Substitutions in a minibinder directed at a DUF2958 domain-containing protein

The target was a bacterial DUF2958 domain-containing protein, possibly a single domain of it.

Target sequence: MKLLTKEIEKKLPPLSTNDNKKPEDIQIIIKFFHAYSNWTWYAIEGEREGDDFVFYGYVRGCENELGHFSLSELEEIRIKGIGIERDMYFGKHSLAEAMAKRL

Starting binder sequence: QKKVSLDEWLRLQAERIKSLLQYAIRVFRRKNSEETRKALKKSFKRFERVVKRLMKEASPELRKELEELIKIMEEKVKEALQ

Here is the predicted structure of the unmutated complex.
């Protein structure tokens, strides 16, 4: 599936936009996930970097932490032939909610 | 609505720029090329410059933490570039 569309890209604020906000006041824009693992990416910011796109957000994986990750990193992931998907039914959630529990 | 304190803001900025440097290390390790090597070196210079600016506004305790962070990340970058 296409992880980043032009419509969704327009919703992402640039990197550092949320610098003055508490996590409860930061809206998650995109949820990416792998259907057969516990890995989940909650993007809050992003911008173009050359031919790639860099996100900032909360990553639930081997460890749960805020981090930068790229569209190309997500597109390369294959586990049992299954790639990363974008949650098309993700509602409105704050960063604080994602940090507190799996959404 | 509510704004973070100066100390909280400085810590958040340090974490963001540290994360960007950690990303540059991953990119270089994944694609070991002249382009990614130059990008990693540039990312470290930016990281160092930003953290030193944050240190100017930091409390004495936070300043010590940020100074240590620079040393730790410098060693990680040196290891990656070997």

All structures described here, and all gains, losses and neutral effects, were computed rather than measured.

1. The starting design served as the first template, meaning the best design so far, and received Q1R/R26N/R30Q. Binder Q1, at the N-terminus, had only grazed target D25. In the binder's first helix, R26 had hydrogen-bonded to the backbone of target H68 and formed a salt bridge with target E73, while R30 had hydrogen-bonded to target S72 and paired with target E76. According to the prediction, the variant bound far worse than the template. It could not be placed reliably on the target. Short, neutral amides probably could not replace the arginines beside two glutamates, although the substitutions were not tested separately.

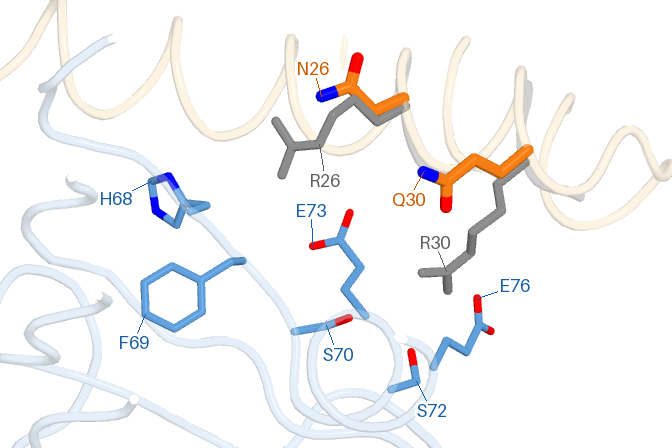
R26N and R30Q laid onto the template's pose near target H68, S72, E73 and E76, with old side chains in gray, new ones in orange and target residues in blue. In every panel, a dashed line is a polar contact in that particular model; only those that persist from model to model count as bonds in the text.

2. K3D/L12A/R26E altered the first helix, where K3 had brushed target K22, L12 had lacked a steady contact, and R26 had engaged target H68 and E73. In terms of predicted binding, the combination was highly detrimental. No dependable pose emerged. Reversing the charge at position 26 would set a carboxylate against target E73, a plausible cause that this trial did not isolate.

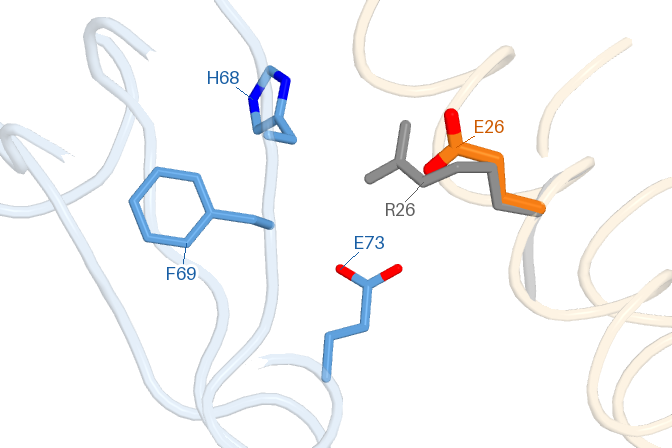
R26E laid onto the template's pose beside target H68, F69 and E73.

3. The next trial introduced K2L/K3I/Q13M/R30K, all in the first helix. Binder K2 and K3 had lightly touched target N20 and K22, respectively, Q13 had rested against target D19, and R30 had reached target S72 and E76. After these substitutions, the binder was expected to bind more loosely. Its position on the target became uncertain. Lysine retains the charge of arginine but has less reach and fewer hydrogen-bonding options, which may have mattered, as may the hydrophobic residues introduced beside a polar target loop.

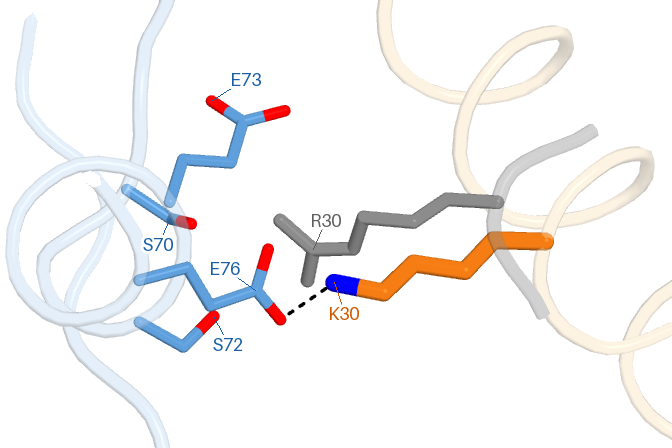
R30K with target S70, S72, E73 and E76.

4. K3M/L12Y/Q13I/R30K replaced the binder residues near target K22 (K3), D19 (Q13), and S72 and E76 (R30), together with the unengaged L12. The prediction was that this variant bound worse than the template. No reliable contacts could be assigned. It shared with the preceding variant both R30K and hydrophobic residues at positions 3 and 13, so the two trials could not distinguish among these possible causes.

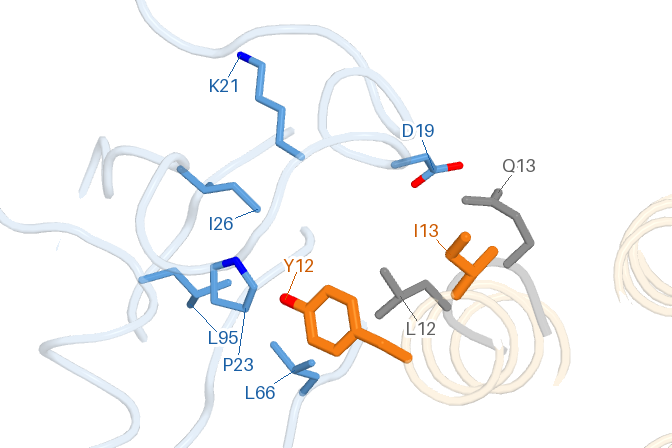
L12Y and Q13I with target residues including D19, K21, P23 and L66.

5. Q13R/R16Y/S19G changed the middle of the first helix. Binder Q13 had touched target D19; R16 had lain against target D19 and Y56, with salt bridges to target D19 and E45; and S19 had hydrogen-bonded to target H68, including its backbone. For modelled binding, the set was strongly detrimental. The complex had no well-defined arrangement. Tyrosine cannot form salt bridges, and glycine both lacks a hydroxyl and tends to destabilize helices, so either could have contributed.

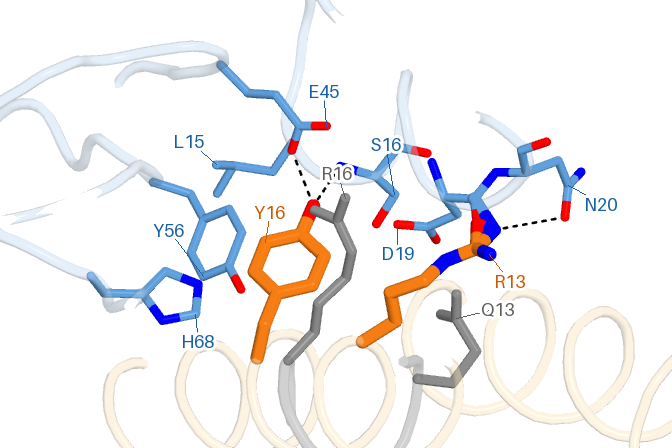
Q13R and R16Y with target D19, N20, E45 and Y56.

6. F28L exchanged a first-helix phenylalanine that had made no persistent contact with the target. After F28L, the binder was predicted to bind about as before, and the template was retained. Leucine also stayed out of the interface, suggesting that either hydrophobic side chain could serve here.

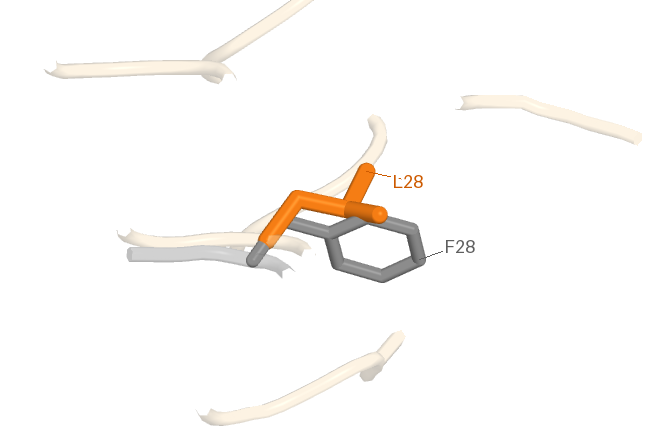
F28L, with no target residue near enough to be drawn.

7. R16N alone replaced the arginine that had contacted target Y56 and bridged target D19 and E45. According to the calculation, this variant bound worse than the template. No trustworthy pose was obtained. The single substitution tied the loss to position 16, probably because asparagine was too short to span the two acidic residues and carried no charge to complement them.

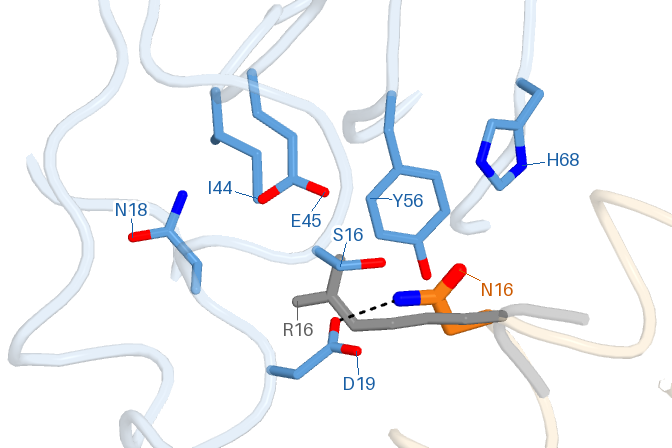
R16N with target D19, E45, Y56 and H68.

8. Y23I replaced a first-helix tyrosine that had lain across target strand residues V54, H68 and S70. As far as predicted binding went, Y23I was detrimental. The variant could not be positioned with confidence. Isoleucine is hydrophobic, but its compact, β-branched side chain probably covered this surface less well than a flat ring.

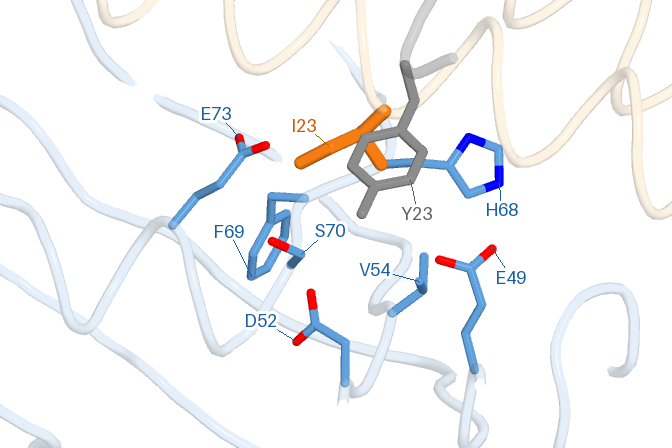
Y23I with target V54, H68, F69 and S70.

9. Y23F/V27K/K45E changed the same tyrosine over target V54, H68 and S70, along with two binder residues lacking steady target contacts, V27 in the first helix and K45 in the second. With these substitutions the binder was expected to bind more tightly, and it became the template. F23 kept the ring's contacts and added target F69, K27 formed a salt bridge with target E49, and binder E45 remained unengaged. Elsewhere, binder W9 lost its contact with target N20, and binder E15 came close to the like-charged target E65. The ring packing and new charge pair may have outweighed these costs, but no one substitution could be credited.

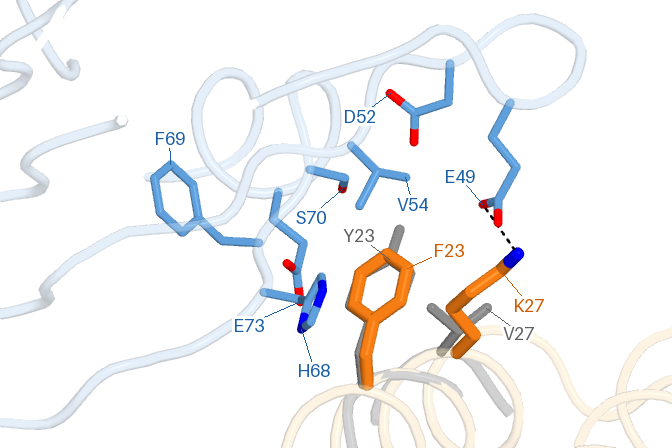
Y23F and V27K with target E49, V54, H68, F69 and S70.

10. Q13K was made in the new template, where Q13 had only skimmed target D19. The variant was predicted to bind far better than the template and was carried forward. K13 itself made only slight contact with target D19 and N20, but binder W9 now settled against target N20, K21 and K22. A positive charge near target D19 may have helped seat the helix along this loop. No salt bridge was seen for K13, however, and its own contacts did not explain so large a gain.

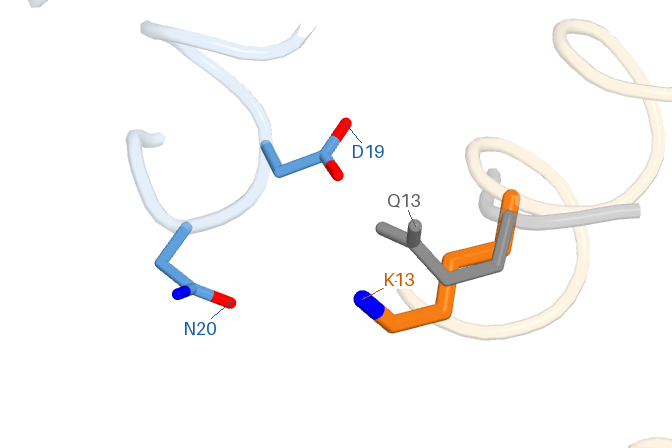
Q13K with target D19 and N20.

11. W9Y/K13G/R16F/L20N changed one face of the first helix. W9 had contacted target N20 to K22, K13 had grazed target D19 and N20, R16 had engaged target D19, E45 and Y56, and L20 had leaned on target H68. For computed binding, the combination was roughly neutral, and the template stayed. The binder nevertheless adopted a different pose. Y9 met target S37, W39, G61 and C62 and hydrogen-bonded to the G61 backbone, while G13 brushed target W39 and C62. F16 lay against target W39, V59, E65, G67 and F69, and binder N20 touched target G67 and H68, hydrogen-bonding to the latter's backbone. Aromatic packing on this other surface appeared to compensate for the lost salt bridges.

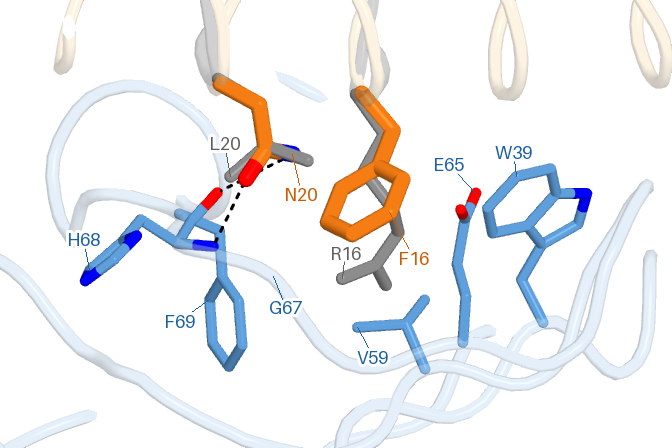
R16F and L20N, with the old binder laid onto the new pose, near target W39, V59, G67, H68 and F69.

12. K13F/E15Y/S19T/L20Q also fell within the first helix. K13 had been in marginal contact with target D19 and N20, as had E15 with target Y56 and L66. S19 had sat against target G67 and hydrogen-bonded to target H68, which L20 also touched. After these changes, the binder was expected to bind much more loosely. No credible pose was found. The extra methyl group of threonine may have crowded the target strand, and the favorable K13 was lost, but the individual effects remained unresolved.

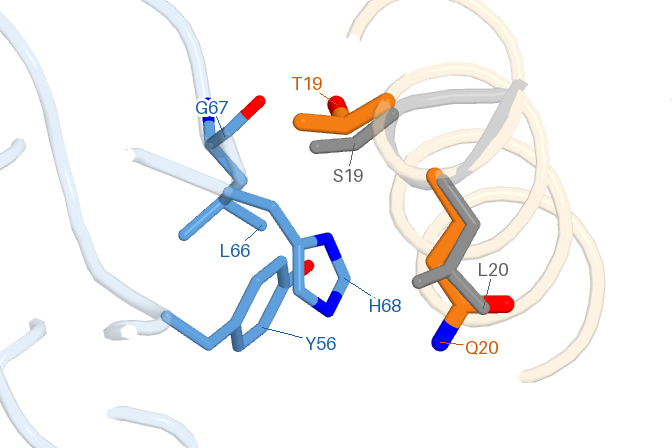
S19T and L20Q laid onto the template's pose near target Y56, L66, G67 and H68.

13. W9E/R16F/L20N/Q22R replaced the tryptophan on target N20 to K22, the arginine between target D19 and E45, the leucine on target H68, and a first-helix glutamine that had scarcely reached target E65. According to the prediction, this variant bound worse than the template. The pose again changed. E9 hydrogen-bonded to target W39 and touched target C62, F16 met target V59, E65 and G67, binder N20 contacted target G67 and bonded to the H68 backbone, and R22 paired with target E73. Unlike in trial 11, position 9 had no ring and F16 did not reach target W39 or F69, so the packing may have been insufficient to offset the loss of R16.

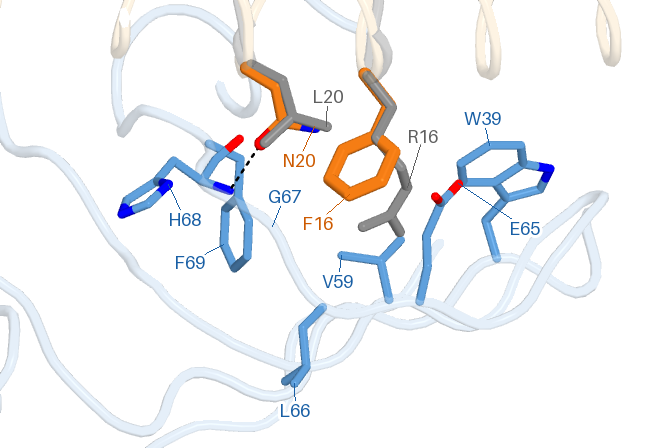
R16F and L20N, with the old binder laid onto the new pose, near target V59, E65, G67 and H68.

14. Q1N/K3Q/V4K/L20K combined changes near the binder's N-terminus, where none of the three residues had a steady target contact in this template, with replacement of the leucine on target H68. As far as predicted binding went, the set was beneficial, and the variant became the template. N1, Q3 and K4 stayed unengaged, while K20 lay against target H68 and hydrogen-bonded to it through its own backbone. The long lysine chain may have preserved the packing while adding charge suited to an acidic neighborhood. The backbone bond did not require lysine, since L20 had made it in the starting design, and the N-terminal changes may also have contributed.

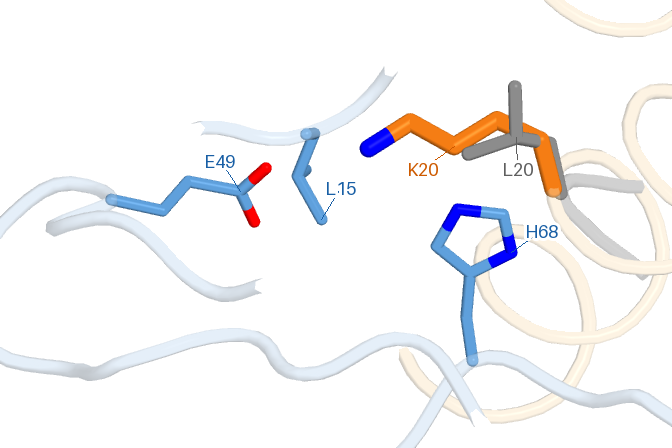
L20K with target L15, E49 and H68.

15. R46E reversed the charge of a second-helix residue with no lasting target contact. Afterward, the binder was expected to bind much as before, and the substitution was not kept. E46 likewise found no partner on the target, so its charge was presumably too remote to matter.

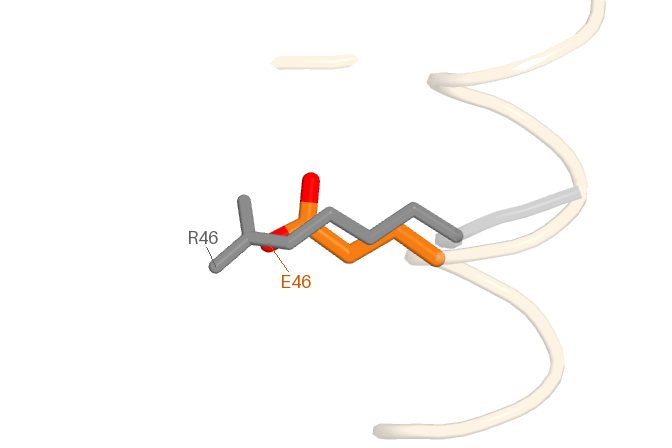
R46E, with no target residue close enough to be shown.

16. R16L/F23E/R30L spanned the contact face of the first helix. R16 had engaged target D19, E45 and Y56; F23 had covered target V54, H68, F69, S70 and E73; and R30 had contacted target S72, E73 and E76. In the prediction, the variant bound far worse than the template. It had no reliable placement. The leucines could not maintain the salt bridges, and glutamate put a negative charge near target E73 in place of a ring, any of which could have contributed.

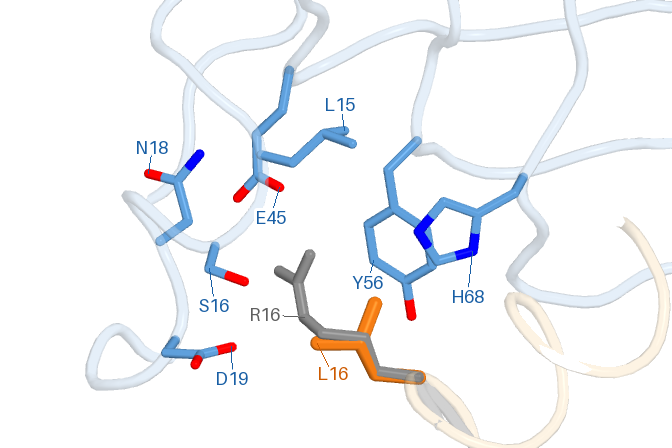
R16L laid onto the template's pose near target D19, E45 and Y56.

The best design overall was that of trial 14. It carried Q1N/K3Q/V4K/Q13K/L20K/Y23F/V27K/K45E, had a confidently modelled interface, and was predicted to bind far better than the starting design.

Final binder sequence: NKQKSLDEWLRLKAERIKSKLQFAIRKFRRKNSEETRKALKKSFERFERVVKRLMKEASPELRKELEELIKIMEEKVKEALQ

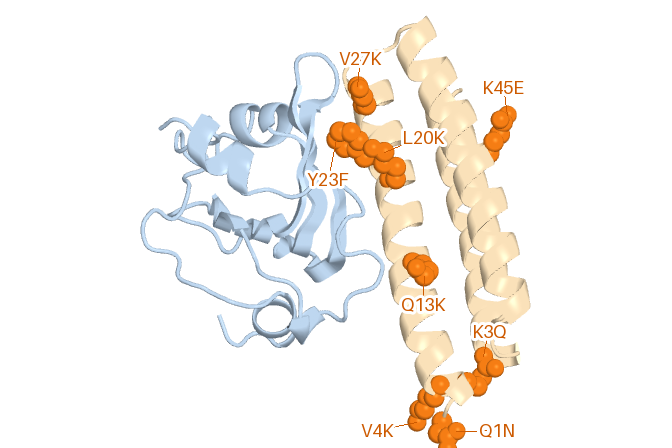
The final complex, with the target in pale blue, the binder in pale orange and side chains that differ from the start as orange spheres.

Overall, the predictions favored a first helix that presented long, positively charged side chains to the target's acidic residues: R16 to D19 and E45, R26 to E73, K27 to E49, and R30 to E76. Of these binder positions, only 16 was varied alone. Lysine at position 13, beside target D19, gave the clearest individual gain. The favored packing came from an aromatic ring at position 23 over target V54 and H68 to S70, and from W9 along target N20 to K22, with L12 resting on target P23 in the final model. Around target H68, the best design used a small hydrogen-bonding serine at position 19 and a lysine at position 20.

The predictions disfavored a short, neutral side chain at position 16 and loss of the ring at position 23, as well as every combination that replaced S19, R26 or R30, even with lysine at position 30. Loss of R16 was tolerated only once, in a different pose and without gain. The isolated substitutions away from the interface, at binder positions 28 and 46, made little predicted difference.